Designing an antibody Fv against toxin HicA

The target is toxin HicA from Coriobacteriia: MPDIYELIQRMRRQPNHVRFKDADRVARFFFGPPRIHGSHHVFRTPWPGDPRVNIQDRSGFVAPYQIKQLLAAVERRTSDGS

The starting Fv, numbered sequentially along each chain, is: VH: QVQLQESGPGLVKPSETLSLTCTVSGFSVTDSHLHWVRQAPGKGLEWLGVIRKDGSKYYNTPFTSRLTISVDTSKNQFSLKLSSVTAADTAVYYCAREGLFLEAHWGQGTLVTVSS VL: EIVLTQSPDFQSVTPKEKVTITCRASQSVEFLIHWYQQKPDQSPKLLIKHAKFLDSGIPSRFSGSGSGTDFTLTINSLEAEDAATYYCQQTRPRPRTFGQGTKLEIK

In silico complex, binder last:
């Protein structure tokens, strides 16, 4: 099973081919457990507004715009920008 | 491959300005956060500051009045100036790149001695 | 500023033994702790990022654990080449700070 860092690199290379389980693993690591609303997992961020972290299971995959939002949120969460 | 190399005078007189350049290859200075870190002989590591890829700068508190970090995009270099040096500024100085998701690359370091 | 306190400061070790180094933060740094190895006359080398993830090319005998304020670097079967000084680093909040270092030497 690839680690979180390898999953992030795969998402950066191919944001249009990301499995929901992999995106969920990454999001849980950085933002904790989600609230679950149907096929959506909604994660809290420590900031107001965007980027938001919301992923939807669409037949095992996540839409590219949600992956791009997730990656932006992970970068904000881990950068030295505070 | 990604490489960083520090250069500058190895000896600086007290009260003068320490000036170092980091020459990089394998990435553009505009695509990364660029850090300076130092290590006094026999001591631990001390973070000096960063210039972020968006151009914003943050310096460690003791250095806010003396430190300048800058970028020269045409030469693919970034630099450190530390004014009003004393013997306490004698150290090995490292430049370092922070890529996305904490990718880390360091220069080999250069010793700067502050002495009369 | 966050103070990182490592333990021990120094340890003389025998190859093949398990070695544990700890890092305690004065305030929670969540998971934003990273471990560096520095050999004599060399620059620091990133080993572990975000508390537990090995950097690319780092041998699997290295592992990291912890969250919040208490973190551990483990070398499961020490090799002679692992003689070095090890530093933890926190990367948020600014200023970034390092632990004082743990020096490992071979017996």
């Amino acid at each position: 099973m690839p680690d979180i860092y390898e999953l992030i690199q795969r998402m950066r290379r191919q944001p249009n081919h990301v499995r929901f389980k992999d995106a969920d693993r990454v999001a849980r690591f950085f933002f904790g457990p989600p609230r679950i609303h149907g096929s959506h997992h909604v994660f809290r961020t420590p900031w107001p507004g965007d980027p938001r972290v919301n992923i939807q299971d669409r037949s095992g995959f996540v839409a590219p715009y949600q992956i791009k939002q997730l990656l932006a949120a992970v970068e904000r969460r881990t950068s030295d920008g505070s | 491959q990604v490489q960083l190399q520090e250069s500058g005078p190895g000896l600086v007189k007290p009260s003068e300005t320490l000036s170092l350049t980091c020459t990089v290859s394998g990435f553009s200075v505009t695509d990364s956060h660029l850090h300076w870190v130092r290590q006094a002989p026999g001591k631990g590591l001390e973070w000096l500051g960063v210039i972020r890829k968006d151009g914003s700068k943050y310096y460690n508190t003791p250095f806010t009045s003396r430190l300048t970090i800058s970028v020269d995009t045409s030469k693919n270099q970034f630099s450190l100036k530390l004014s009003s040096v004393t013997a306490a500024d004698t150290a090995v100085y490292y430049c370092a790149r922070e890529g996305l998701f904490l990718e880390a690359h360091w220069g080999q370091g250069t010793l700067v001695t502050v002495s009369s | 500023e966050i103070v990182l306190t490592q333990s021990p400061d120094f340890q003389s070790v025998t190859p093949k033994e398990k070695v544990t180094i700890t890092c305690r933060a004065s305030q929670s740094v969540e998971f934003l702790i990273h471990w560096y190895q520095q050999k004599p006359d060399q620059s620091p080398k990133l080993l572990i990022k975000h508390a537990k993830f090995l950097d690319s090319g780092i041998p699997s005998r290295f592992s990291g654990s912890g969250s919040g304020t208490d973190f551990t670097l483990t070398i499961n079967s020490l090799e002679a080449e692992d003689a070095a000084t090890y530093y933890c680093q926190q990367t948020r909040p600014r200023p970034r700070t390092f632990g004082q270092g743990t020096k490992l030497e071979i017996k």

All structures and binding effects here are computed rather than measured, so they may be mistaken.

1. What happens with heavy-chain L100F + light-chain F53Y? In the starting design, our first parent sequence, the leucine rests against target R12 and E75, and the phenylalanine against target D3, I4 and F29. Predicted binding is essentially unchanged, and neither mutation is kept. Heavy-chain F100 also reaches target I8 and L71, but light-chain Y53 retains only target F29, so gains and losses may cancel.

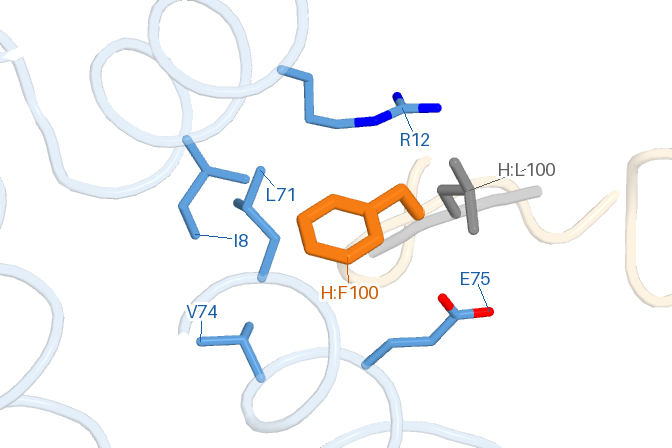
Heavy-chain L100F, with the old side chain in gray, the new one in orange, and target I8, R12, L71, V74 and E75 in blue. Only one of the repeated predictions is pictured each time, with dashes for its possible hydrogen bonds; the discussion ignores those that don't recur across predictions.

2. How does heavy-chain L100R fare, placing a positive charge where the CDR-H3 leucine meets target R12 and E75? The modelled interface is about as good as before, so the parent sequence stays. The arginine forms a salt bridge with target E75 but also lies near target R12, whose like charge may offset the attraction.

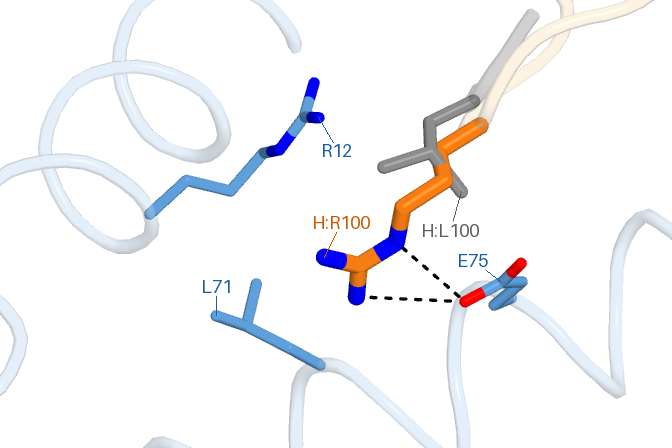
Heavy-chain L100R beside target R12, L71 and E75.

3. What does light-chain H50N do to CDR-L2, where the histidine leans on target T78? Predicted binding is improved, and the mutation joins the parent sequence. The asparagine gives up that contact and hydrogen-bonds to target Y5. A compact polar amide probably suits this spot better than a ring does.

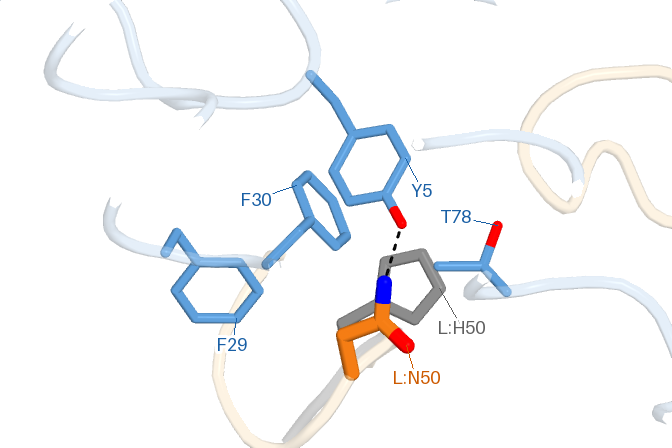
Light-chain H50N among target Y5, F29, F30 and T78.

4. What does heavy-chain L100R do with light-chain N50 in place? The leucine still touches target R12 and E75. This time the mutation is predicted to boost binding, and it is carried forward. The arginine again pairs with target E75 close to R12, while heavy-chain R52 gains a hydrogen bond to the backbone of target D80. The local contacts resemble those of variant 2 and do not clearly explain the difference, but a mutation's value can depend on the surrounding sequence.

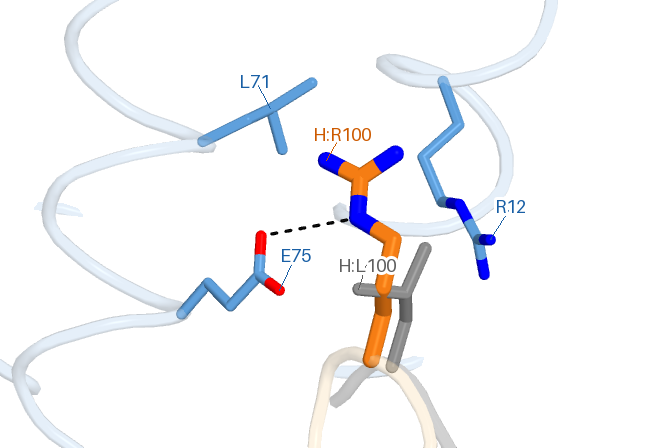
Heavy-chain L100R with target R12, L71 and E75.

5. What follows from light-chain E30R, which reverses the charge of a CDR-L1 glutamate salt-bridged to target R77? Predicted binding is sharply reduced, and the glutamate stays. The variant cannot be placed reliably on the target, so its contacts are unknown. The likely cause is that an attractive pair becomes two repelling arginines.

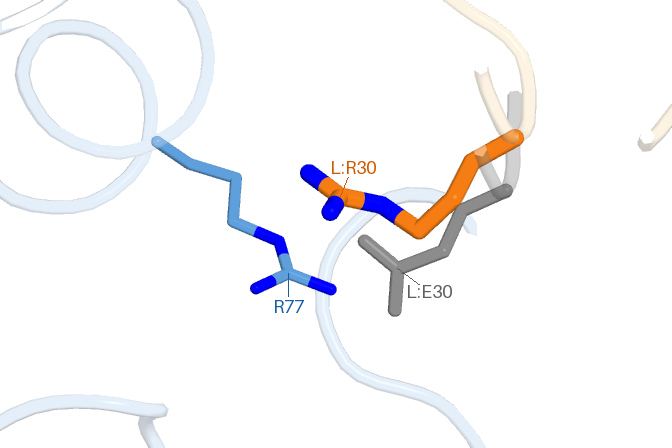
Light-chain E30R and target R77.

6. How does the interface respond to light-chain L32F, which replaces a CDR-L1 leucine lying against target T78? The modelled interface improves, giving a new parent sequence. The phenylalanine settles against target R77, a contact that light-chain F31 loses, and light-chain N50 now presses on target Y5. A flat aromatic face can pack well along an arginine, which may account for the gain.

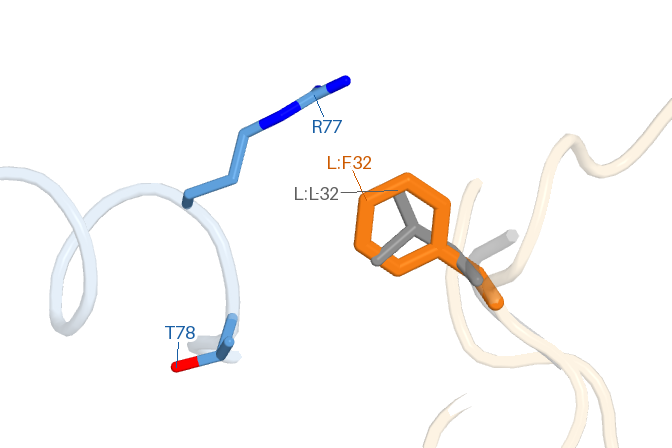
Light-chain L32F next to target R77 and T78.

7. What comes of heavy-chain V50R + light-chain F53R? The valine only grazes target D80, while the phenylalanine covers target D3, I4, Y5 and F29. The pair is predicted to diminish binding greatly and is dropped. No dependable bound arrangement emerges. Removing a ring from a largely hydrophobic patch could be costly, as could fitting arginine into a valine's space, and this variant cannot separate the two.

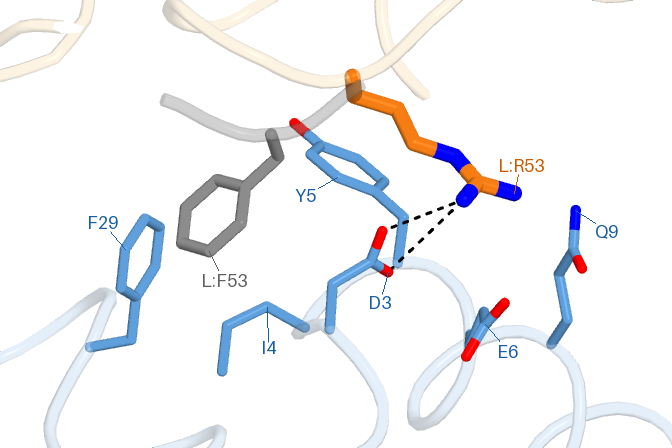
Light-chain F53R with target D3, I4, Y5, E6, Q9 and F29.

8. What is the effect of heavy-chain F101Y + light-chain R92Y? The phenylalanine nestles among target Y5, I8, R12, L71, V74 and E75. The arginine hydrogen-bonds to the target backbone at R77 and S79, despite the nearby charge of R77. Predicted binding is much reduced, so the parent sequence stands. There is no trustworthy model of the complex. Burying a hydroxyl among nonpolar side chains, losing the backbone bonds, or both could be responsible.

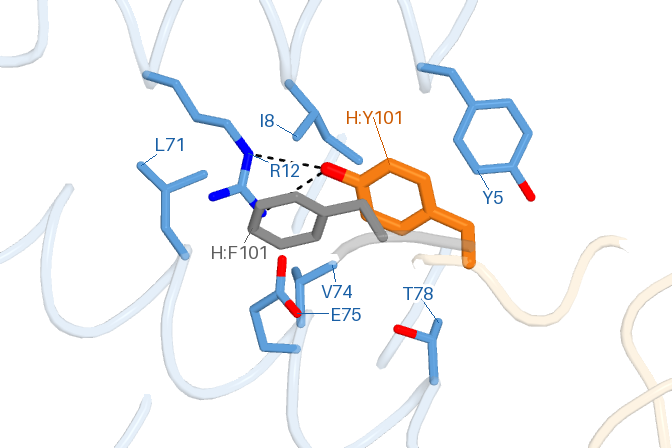
Heavy-chain F101Y among target Y5, I8, R12, L71, V74, E75 and T78.

9. How does CDR-L3 take light-chain T91P + R94T? The threonine brushes target G81, while the arginine lies against G81 and holds target D80 through a salt bridge and a backbone hydrogen bond. The modelled interface deteriorates badly, and both mutations are discarded. Light-chain P91 only skims target S79 and D80, and light-chain T94 hydrogen-bonds to target S82. Heavy-chain E98 also loses its hold on target D80. A looser grip on that aspartate is a plausible cause, although proline may also reshape the loop.

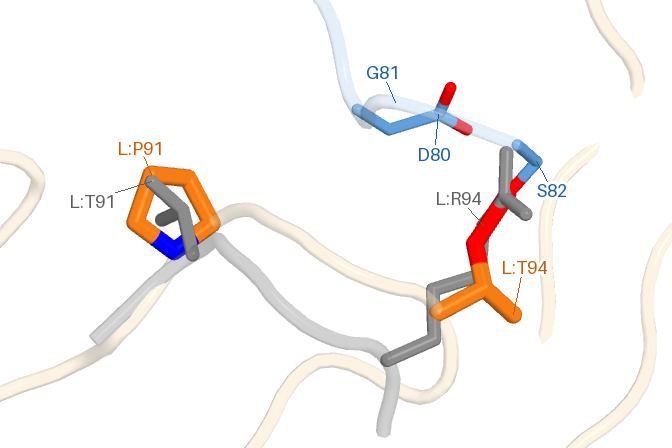
Light-chain T91P + R94T near target D80, G81 and S82.

10. Where does heavy-chain V50I + light-chain N50F lead? The valine scarcely reaches target D80, and the asparagine touches target Y5 and F29, hydrogen-bonding to Y5. Predicted binding is strongly reduced, and neither mutation is kept. The isoleucine meets target D80, while the phenylalanine rests on target T78 as the original histidine did. The salt bridge from heavy-chain K53 to target E75 disappears. A cost for losing the bond to target Y5 would agree with variant 3, but the isoleucine may contribute too.

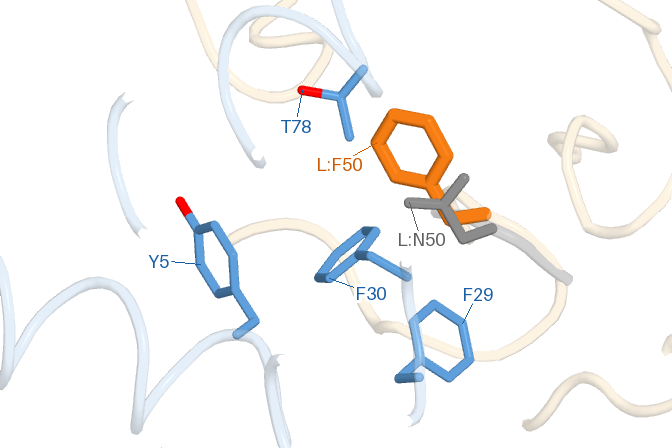
Light-chain N50F among target Y5, F29, F30 and T78.

11. What about heavy-chain R52Y, at a CDR-H2 arginine that engages target D80 by packing, a salt bridge and a backbone hydrogen bond? Predicted binding is roughly unchanged, and the parent sequence is retained. The tyrosine still touches and hydrogen-bonds to target D80. Elsewhere, light-chain R94 loses its salt bridge to that residue and heavy-chain E103 gains one to target R12. These exchanges may balance, suggesting that the arginine's charge is dispensable here.

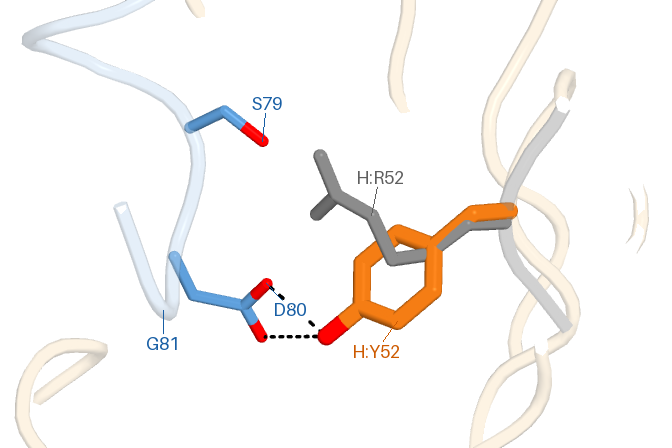
Heavy-chain R52Y beside target S79, D80 and G81.

12. What results from light-chain F32R, at the ring that lies against target R77? This mutation is predicted to diminish binding severely, so the phenylalanine remains. The variant has no reliable placement on the target. Presumably a positive side chain is repelled by target R77, a problem that neither leucine nor phenylalanine faces.

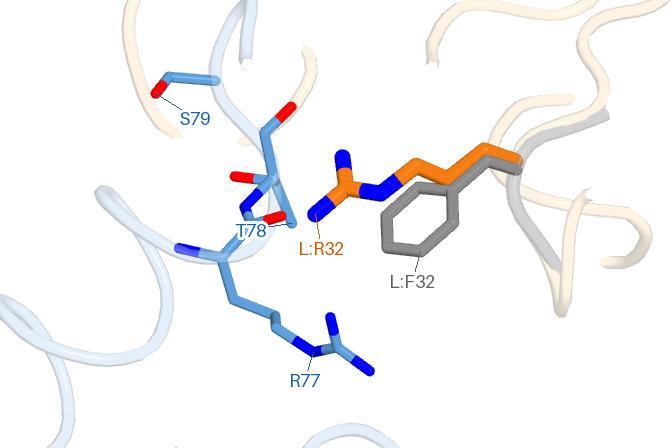
Light-chain F32R, overlaid on the pose of the parent sequence, with target R77, T78 and S79.

13. How does heavy-chain E98Q + F101Y compare with the parent sequence? The glutamate touches target S79 and D80, bonding to the D80 backbone despite their like charges, and the phenylalanine fills the site around target I8, L71 and V74. The modelled interface deteriorates greatly, and the pair is set aside. The glutamine makes only glancing contacts, the tyrosine loses target Y5, L71 and V74, and salt bridges from heavy-chain R100 and light-chain R94 break. Both variants containing heavy-chain F101Y fare poorly, which casts suspicion on the hydroxyl, though neither isolates it.

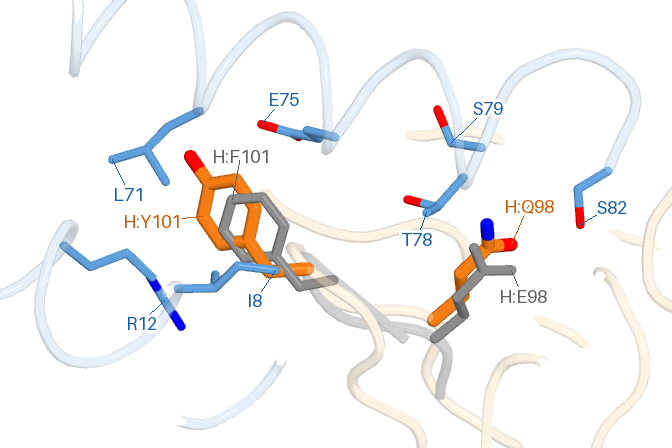
Heavy-chain E98Q + F101Y with target I8, R12, L71, E75, T78, S79 and S82.

14. What does heavy-chain F101G do on its own, removing the side chain that sits among target Y5, I8, R12, L71, V74 and E75? Predicted binding is steeply reduced, and the phenylalanine is kept. Glycine merely brushes target T78 and S79, and neighboring heavy-chain R100 loses its salt bridge to target E75. The ring probably anchors CDR-H3 against the target helices, whereas glycine leaves the site empty and may loosen the loop.

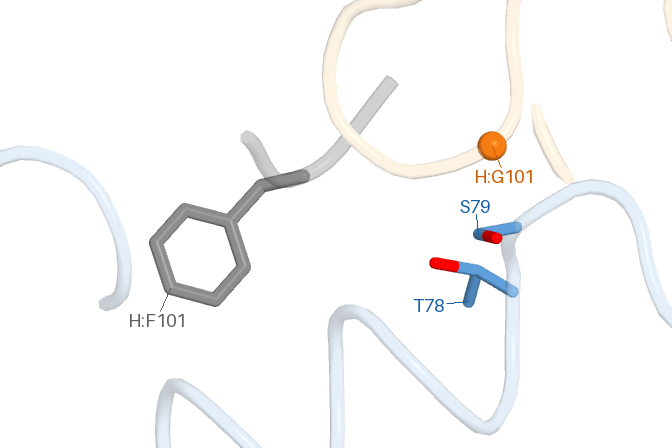
Heavy-chain F101G, with the old binder overlaid on the new pose, near target T78 and S79.

15. What happens with heavy-chain F101I + light-chain F53R? The first ring occupies the site around target I8, L71 and V74, and the second spans target D3, I4, Y5 and F29. Together the mutations are predicted to diminish binding substantially, leaving the parent sequence in place. No convincing complex is obtained. Isoleucine is hydrophobic but may not fill a ring's space, and light-chain F53R also appears in unfavorable variant 7, so either could be at fault.

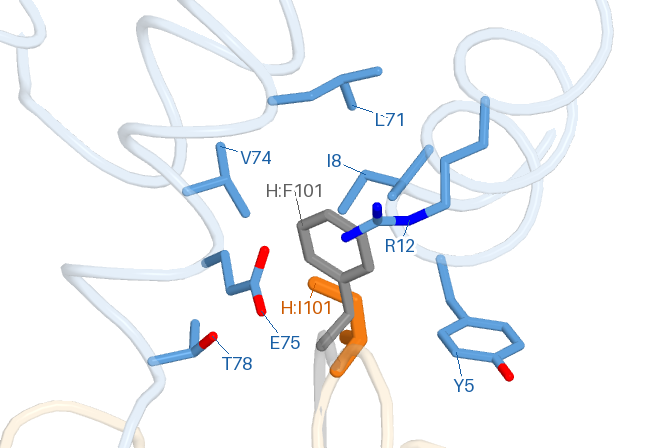
Heavy-chain F101I among target Y5, I8, R12, L71, V74, E75 and T78.

16. How does heavy-chain R52Y + light-chain F31N fare? The arginine holds target D80, and the phenylalanine rests on target F29 and F30. Predicted binding is improved, and both mutations are adopted. The tyrosine has no lasting target contact, while the asparagine touches target F29 and hydrogen-bonds to its backbone. Light-chain F32 now reaches target F30, and heavy-chain E98 and light-chain R96 hydrogen-bond to target S79. Since heavy-chain R52Y alone is about neutral, light-chain F31N likely drives the gain, perhaps through its backbone bond, although it may depend on the tyrosine.

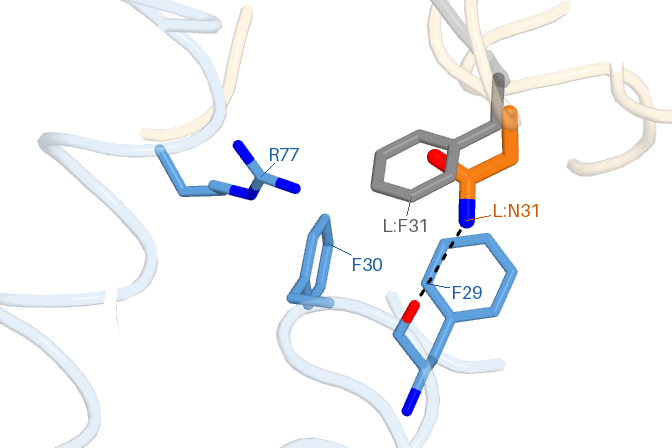
Light-chain F31N beside target F29, F30 and R77.

Variant 16 is the best design overall, carrying heavy-chain R52Y + L100R and light-chain F31N + L32F + H50N. Its predicted binding is greatly improved over the start, and its interface is modelled with confidence.

Its sequence is: VH: QVQLQESGPGLVKPSETLSLTCTVSGFSVTDSHLHWVRQAPGKGLEWLGVIYKDGSKYYNTPFTSRLTISVDTSKNQFSLKLSSVTAADTAVYYCAREGRFLEAHWGQGTLVTVSS VL: EIVLTQSPDFQSVTPKEKVTITCRASQSVENFIHWYQQKPDQSPKLLIKNAKFLDSGIPSRFSGSGSGTDFTLTINSLEAEDAATYYCQQTRPRPRTFGQGTKLEIK

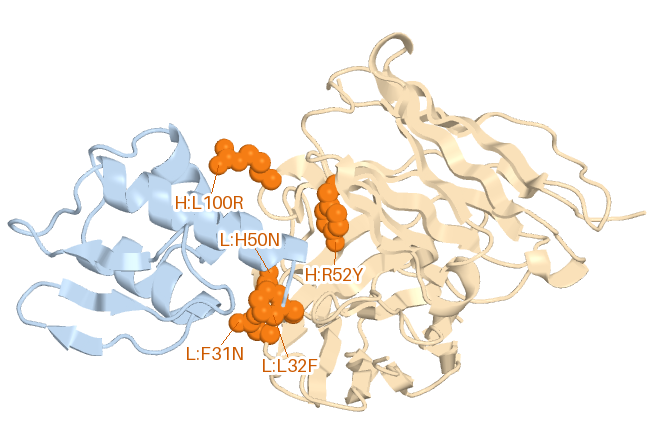
The whole final complex, with the target in pale blue, the binder in pale orange and side chains that differ from the start as orange spheres.

Against HicA, the predictions favor a phenylalanine at heavy-chain 101, seated among target I8, L71 and V74, with positive residues at heavy-chain 53 and 100 pairing with target E75. Target R77 is best met by an acid at light-chain 30 and an aromatic ring at light-chain 32. Around target Y5 and F29, small hydrogen-bonding amides are favored at light-chain 31 and 50, alongside a ring at light-chain 53. Heavy-chain E98 and light-chain R94 and R96 hold target S79 and D80, while heavy-chain 52 need not be charged.

The predictions argue most clearly against arginine at light-chain 30 or 32 and against stripping the side chain from heavy-chain 101. Tyrosine or isoleucine at heavy-chain 101, phenylalanine at light-chain 50, arginine at light-chain 53 and replacement of light-chain R92 or R94 also look unfavorable, though that evidence comes only from paired mutations.